The target is a HotDog ACOT-type domain-containing protein from Bacillota: MNKLSSDSLIYISEVMMPHQANVAGNIHGGEIIKIMDSAAYASARRYARSNVVTARIDEVEFHLPIMIGDLVTCTAQVVYVGKSSMEVAVTVDVEDLETEGKKRALSAFFTMVALDKKGRPNPVACLELVTPEEKQAFAEGQKRYEAHKQRKRNK

The starting design is a 75-residue minibinder: GFRRLAEDVVEHDGREYRVEVFFDEDDDYIFAILLDEDGNRVLAVVDDDDDDHYRVTAFDEDGDMFEFVVYDLDN

This is the structural model for those sequences.
């Protein structure tokens, strides 16, 4: 049974606190990656309805620093699926709550593997592609998957 | 199925972690399951440097990134 990408949509928002930052007020990248992973986990778990585990994080692009007091919003959505794996697109938008500025700070692709109760690969539903944007995202995900397979074969 | 490639116990900042590395034969992904001393899962991803060892990048509770190497069970 096919599933929609939109059914996997997850938002997590958090105001950045001083304990998450260095002395200059820049939020540690690992804090942001952990929030992104939580969003990817929830998105993939909603899609697969089984346990999931993060296998890869690809194409991490840091665009701006994130500061104490910023509102961080992670958006996660399944954009490509294999047999038992899901690729979740995760973006981080940052709002400076004093100035109303909103900017894309970070994006990445999280590959999540679905597990059954015995810890074996769990087949996931095929992704139903409705919009041109979904079709393009899926084709790009296919290319990332094929590149991953080729690199592994050659090492 | 999943094939276990490696396992180890590693130390970071005086804390001990148990790691297992698996290969997903369905989609050809390598992934790690990393557990802290309390059995809680810690985010970890694998870079494959060559056929006999795996570089793992992990993110601890404080948001600090650390790396370590795990050697293949089947040499």

The site centres on the target's strand residues V53 to I57, together with T111 and V113. Around them lie a helix carrying K34 and D37, the G82 to S85 segment, a loop around P121, and another helix carrying Y145 and K152. Every structure and binding outcome here comes from computation, and none has been measured. Mutations are always in the binder, and each design is built on, and compared with, the best design so far.

## Design 1: L43I

The binder's L43 sits in a loop, resting against target D37 and T54. With isoleucine there, the design is predicted to bind far worse. I43 touches target K34 and D37 but no longer T54, and binder D60 loses its backbone hydrogen bond to K34. Both side chains are hydrophobic and equal in size, so the trouble is probably shape: isoleucine branches closer to the backbone.

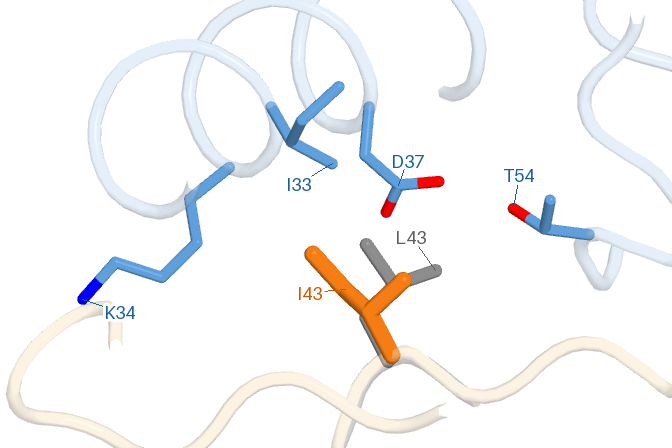
L43I beside target I33, K34, D37 and T54, with the old side chain gray, the new one orange and target residues blue. Only one of the repeated predictions is pictured each time, with dashes for its possible hydrogen bonds; the text follows the consensus of the predictions, so the two can differ.

## Design 2: F23D + V45S

On binder strand 2, F23 only grazes target K152, while V45 on strand 4 lies against A55, R56 and I57. The pair is predicted to be harmful. D23 stays marginal, and S45 hydrogen-bonds to the target's I57 backbone but loses A55. That bond may not repay the cost of burying a hydroxyl, although losing the aromatic ring at 23 could also matter.

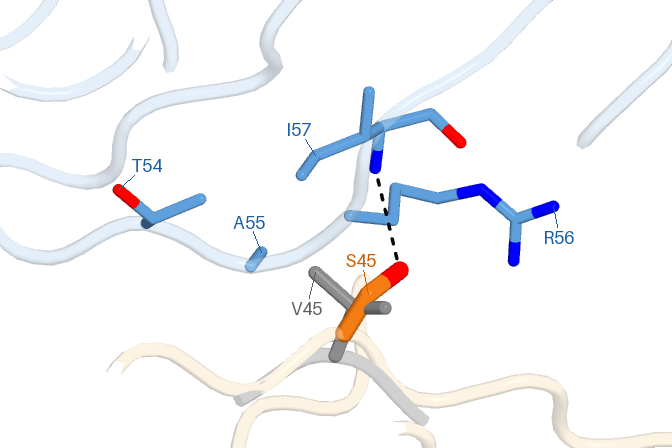
V45S with target T54, A55, R56 and I57.

## Design 3: F23W + V46I

Both binder positions are peripheral, with F23 brushing target K152 and V46 brushing A55. Predicted binding is about the same. The larger side chains still make only glancing contact, and a new salt bridge from binder D28 to target K152 brings no evident gain. The starting design stays.

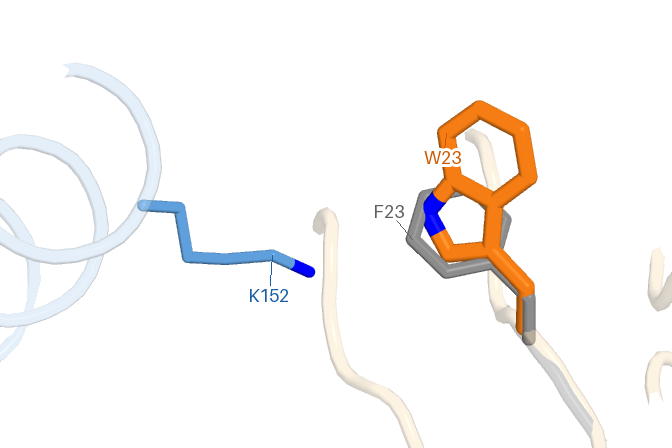
F23W next to target K152.

## Design 4: V45I

This adds one carbon to the binder valine lying over target A55, R56 and I57. The design is predicted to bind better and becomes the best so far. I45 contacts target T54, R56 and I57. Elsewhere, binder F31 reaches V113 and L115, and binder D27 gains a hydrogen bond to Y145. The extra bulk may seat the binder's sheet more snugly against the target strand.

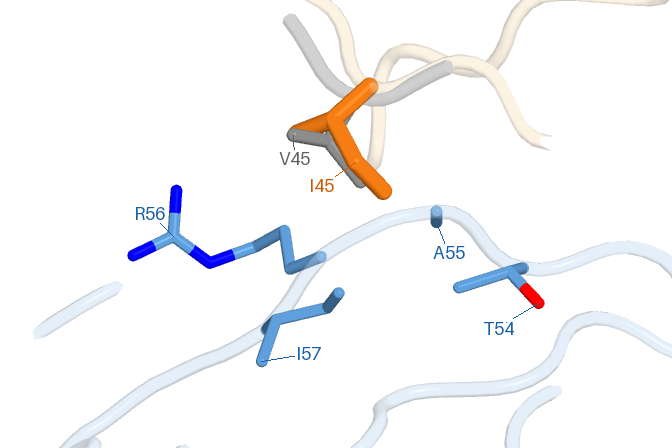
V45I against target T54, A55, R56 and I57.

## Design 5: D27E + D28L

The binder's loop residue D27 hydrogen-bonds to the backbone of target K83, S84 and S85 and to the S85 and Y145 side chains. Its neighbour D28 touches target K152 and makes a backbone hydrogen bond to H148. Changing both is predicted to be harmless, without a gain to carry forward. E27 preserves the network and adds the S84 side chain, and L28 adds target K149, but binder D24 loses its bond to S84. These changes may simply cancel.

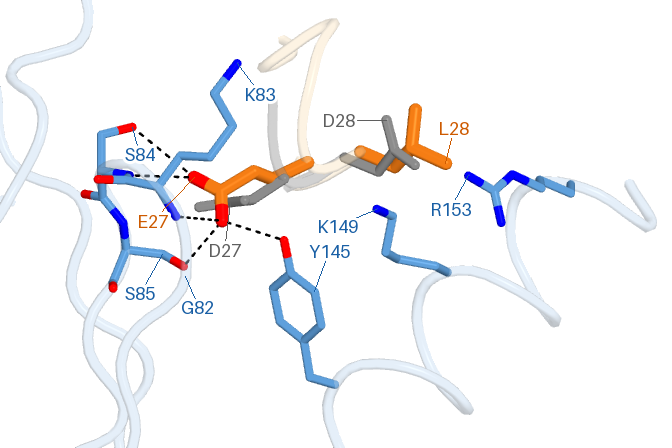
D27E + D28L among target G82 to S85, Y145, K149 and R153.

## Design 6: D27E + Y29I

The same mutation at D27, which faces target K83 to S85, now accompanies one on strand 3, where binder Y29 contacts target R56, S85, T111, Y145 and H148. This combination is predicted to be helpful, and both mutations join V45I in the best design so far.

E27 keeps the aspartate's hydrogen bonds, I29 makes only light contact, and binder D26 gains a salt bridge to target K83. Removing the bulky ring may give the longer glutamate room to settle, but neither mutation is tested alone, so the credit belongs to the pair.

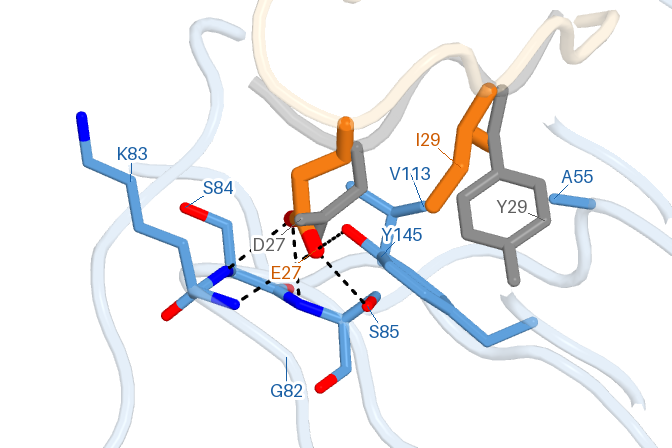
D27E + Y29I with target A55, G82 to S85, V113 and Y145.

## Design 7: E27S

Serine replaces the binder glutamate that links the target's K83 to S85 backbone with Y145. The result is predicted to bind worse. S27 bonds to S84 and, through its backbone, to Y145, but the bonds to K83 and S85 go, as does binder D26's salt bridge. A short hydroxyl probably cannot replace a carboxylate, which is well suited to a cluster of backbone NH groups.

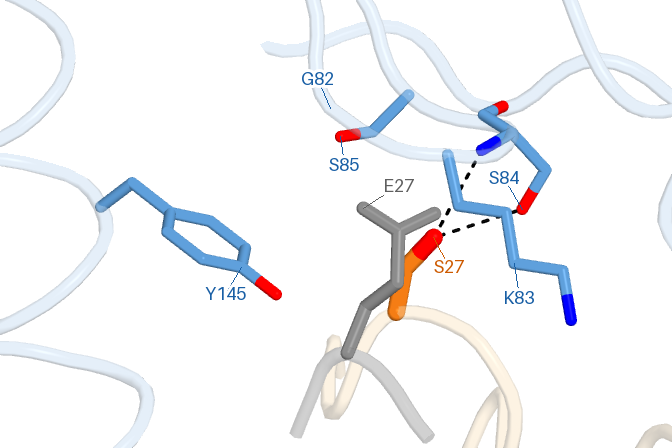
E27S facing target G82 to S85 and Y145.

## Design 8: E20Q + D48E

Neither binder E20 on strand 2 nor D48 on strand 4 has a steady partner on the target. The mutations are predicted to be harmless and are not kept. The new residues find no lasting contact either, which likely explains the indifference.

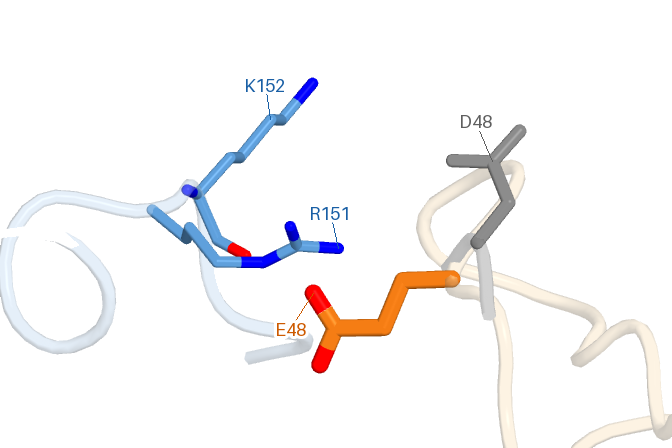
D48E with target R151 and K152.

## Design 9: L43R

Here a long, positive side chain replaces the binder leucine lying against target D37 and T54. Predicted binding is far worse. R43 does form a salt bridge with D37 and a hydrogen bond to target S38, but the binder shifts. Its E27 loses target Y145, and its D60 and E61 lose their backbone bonds to K34. Accommodating arginine seems to cost more across the interface than the charge pair returns.

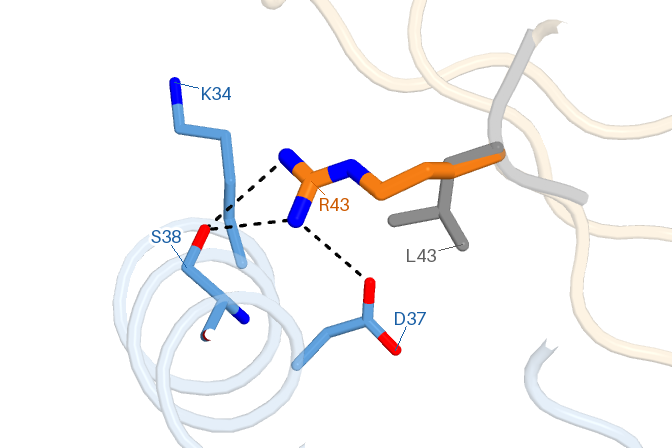
L43R near target K34, D37 and S38, with the old binder laid onto the new pose.

## Design 10: E16R + I45V

Binder E16 has no steady target contact, while I45, which touches T54, R56 and I57, goes back to valine. The design is predicted to bind about as well, so I45 stays. R16 finds no partner, and V45 trades target T54 for A55. The contacts do not explain why reversing an earlier gain is neutral. Isoleucine's advantage may depend on the other residues present.

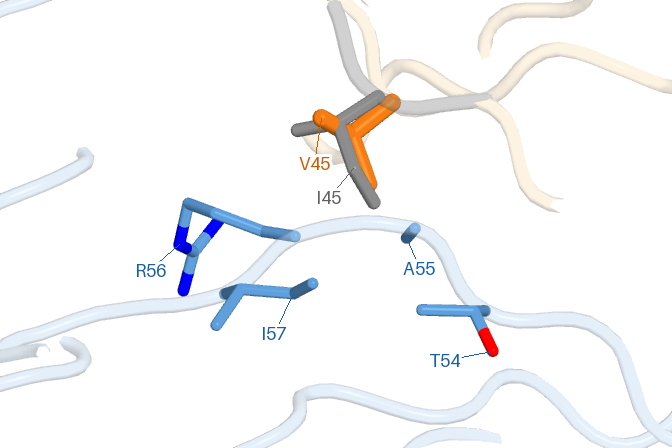
I45V over target T54, A55, R56 and I57.

## Design 11: D24T + E27L

Binder D24 leans on target P121, and E27 holds the hydrogen bonds to K83 through S85 and Y145. Together these mutations are predicted to be very harmful. T24 still touches P121, whereas L27 lies against target S85 and V113 without any hydrogen bonds. Leaving the target's polar groups without their partner is the likely cause, though D24T may contribute.

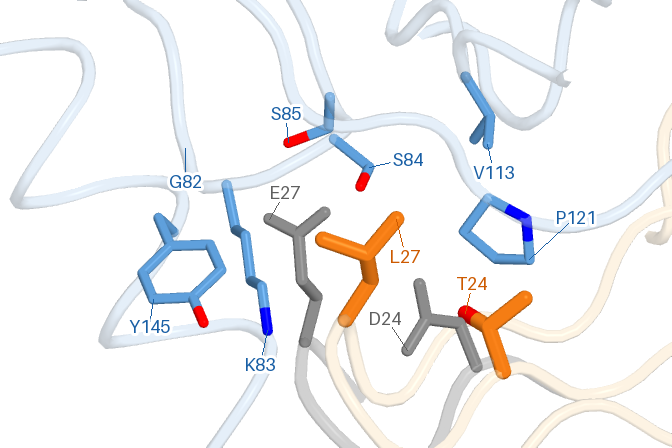
D24T + E27L with target G82 to S85, V113, P121 and Y145.

## Design 12: I30V

On binder strand 3, I30 only skims target A55 and K152. Trimming it makes little predicted difference, and the mutation is left behind. V30 contacts K152 more fully and binder I29 settles against target V113, adjustments that appear too small to matter.

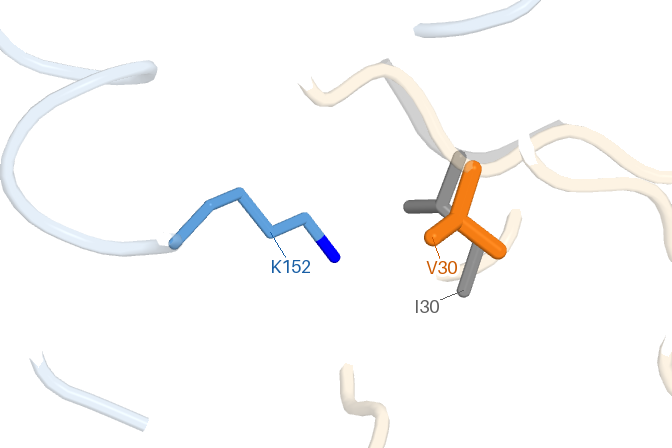
I30V beside target K152.

## Design 13: F31Y + L43V

Binder F31 covers a hydrophobic patch of target V53, A55, V113 and L115, while L43 meets D37 and T54. This design is predicted to bind worse. Y31 covers the same patch, but V43 loses T54, and binder F59 and D60 lose their hold on target K34. The resemblance to L43I points toward valine, another side chain branched near the backbone, although the tyrosine cannot be cleared.

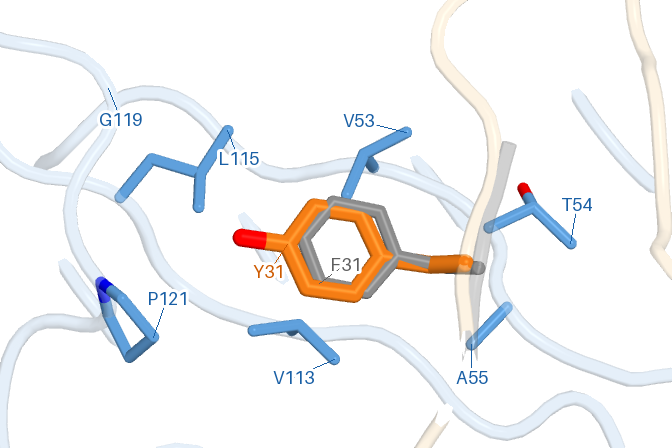
F31Y with target V53 to A55, V113, L115, G119 and P121.

## Design 14: D26N + D62H

Two acidic loop residues of the binder change: D26, which forms a salt bridge with target K83, and D62, which grazes target E31 and K34. The pair is predicted to be harmless but is not adopted. N26 only brushes K83 and K149, and H62 remains marginal. The lost bridge may be worth little, as is common for charge pairs exposed to water.

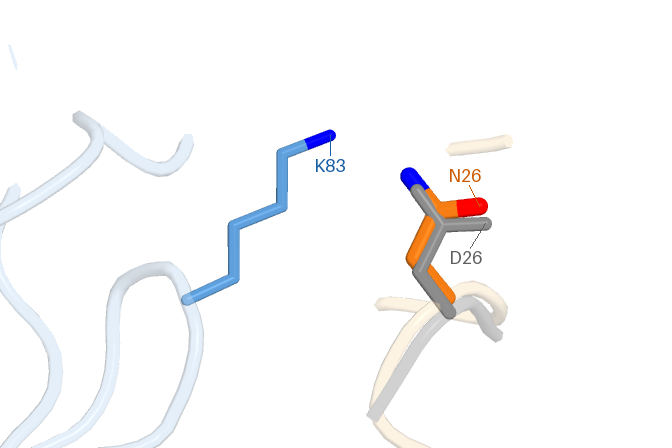
D26N next to target K83.

## Design 15: E27M + I30M

Methionine replaces both binder E27, bonded to target K83 through S85 and Y145, and I30, in light contact with A55 and K152. The prediction is for worse binding. M27 rests against target S84, S85 and P121, with a backbone bond to Y145 as its only polar link, while M30 just skims A55. Neither mutation is isolated, but the result again fits a need for a carboxylate at 27.

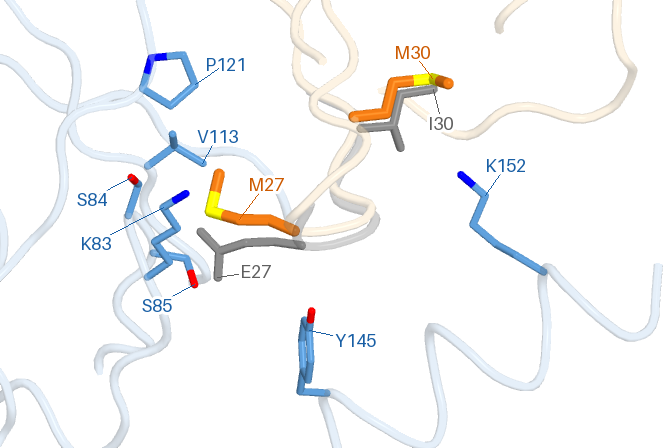
E27M + I30M among target K83 to S85, V113, P121, Y145 and K152.

## Design 16: D26Y

An aromatic ring takes the place of the binder aspartate paired with target K83. Predicted binding hardly changes, and D26 is retained. Y26 gives up the salt bridge and merely brushes target K149. As a single mutation, this is cleaner evidence that the bridge is dispensable.

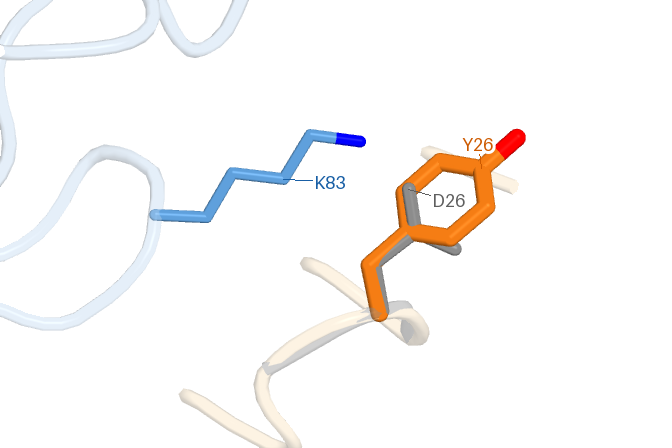
D26Y beside target K83.

## Design 17: D28S + F31A

Both of these strand 3 residues shrink. Binder D28 touches target K149 and K152, and F31 spans V53, A55, V113 and L115. The change is predicted to be harmless, though it is not carried forward. S28 contacts target K149 and R153, and A31 reaches only A55. Binder F22 now meets V53 and L115, and binder I33 also meets L115, so neighbours may compensate for the missing ring.

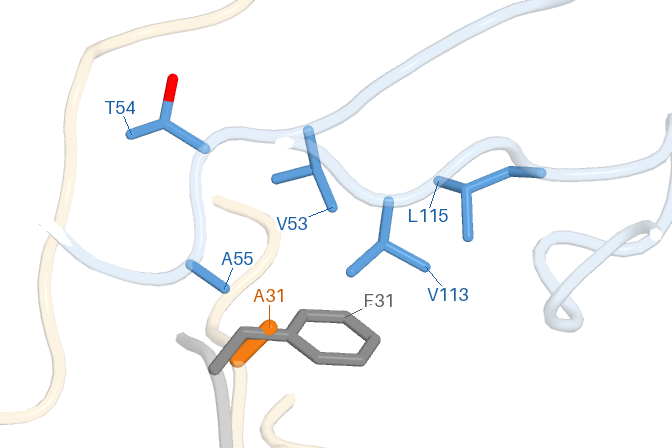
F31A over target V53, T54, A55, V113 and L115.

## Design 18: F31V + E61D

The binder's F31, on that same hydrophobic patch, changes along with loop residue E61, whose backbone bonds to target K34. The design is predicted to bind about equally well and is set aside. V31 keeps only target V53, while binder F2 picks up L115 and binder I29 picks up V113, again suggesting compensation. D61 preserves the bond to K34, as expected for a main-chain interaction.

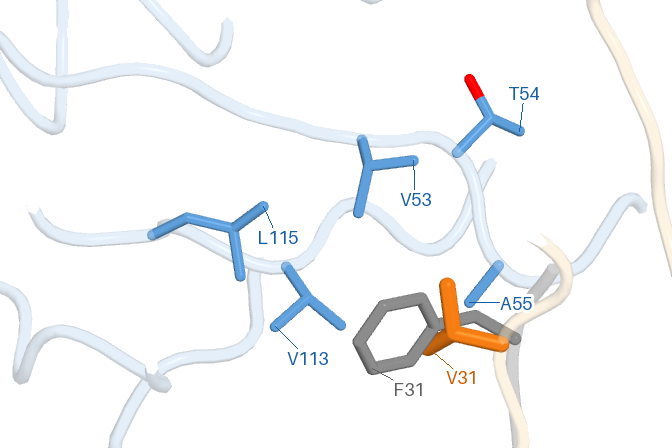
F31V with target V53, T54, A55, V113 and L115.

## Design 19: D49E

Binder D49, on strand 4, makes no lasting contact with the target. Lengthening it is predicted to be neither helpful nor harmful, so it stays aspartate. E49 forms a salt bridge with target K152 and a backbone hydrogen bond to K155. These lysines lie at the end of the target chain, where mobility and water may limit what such contacts add.

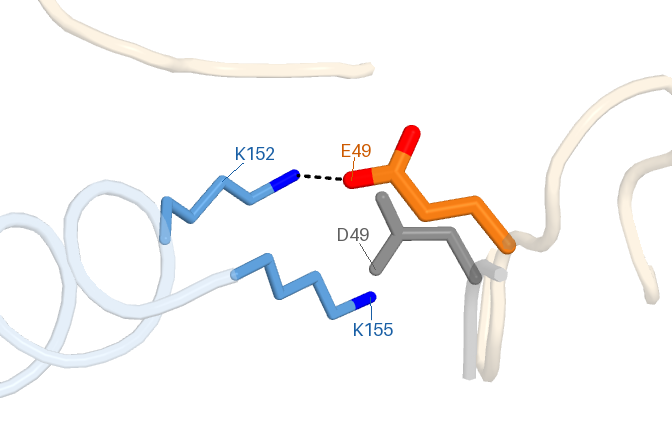
D49E near target K152 and K155.

## The overall best and what the target wants

Design 6, carrying D27E + Y29I + V45I, is the overall best and is predicted to bind far better than the start, with a confidently modelled interface. Its sequence is: GFRRLAEDVVEHDGREYRVEVFFDEDEDIIFAILLDEDGNRVLAIVDDDDDDHYRVTAFDEDGDMFEFVVYDLDN

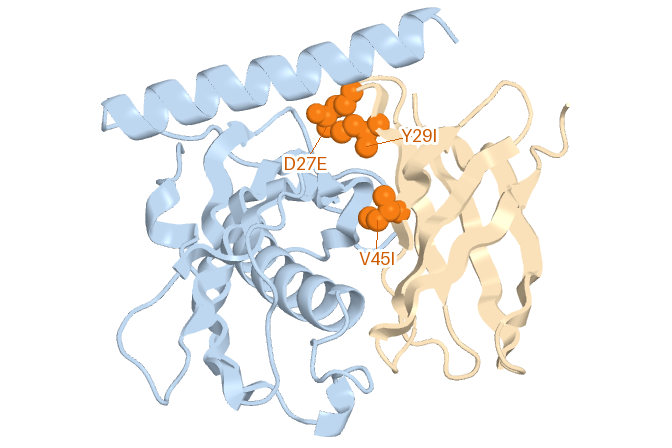
The whole final complex, with the target pale blue, the binder pale orange and the side chains changed by D27E + Y29I + V45I as orange spheres.

The predictions depend most on two binder positions. At 27 they favor a carboxylate that hydrogen-bonds to the target's K83 to S85 backbone and Y145, with the best result coming from glutamate paired with isoleucine at 29. At 43 they favor leucine against target D37 and T54. Every replacement tried there comes with weaker predicted binding and the loss of binder D60's backbone bond to target K34.

Along the target's central strand, the predictions favor a hydrophobic residue at binder position 45, where isoleucine beats valine in one setting and matches it in another. The target patch around V53 and L115 stays in contact with hydrophobic side chains, but these need not include a ring at binder position 31. Binder F2 and F59 also contact the target, though their importance is untested.

The changes to avoid are a short polar or hydrophobic residue at 27, early branching or arginine at 43, and probably serine at 45. Salt bridges to target K83 and K152 come and go with little predicted effect, and the one to D37 does not make up for a shifted binder.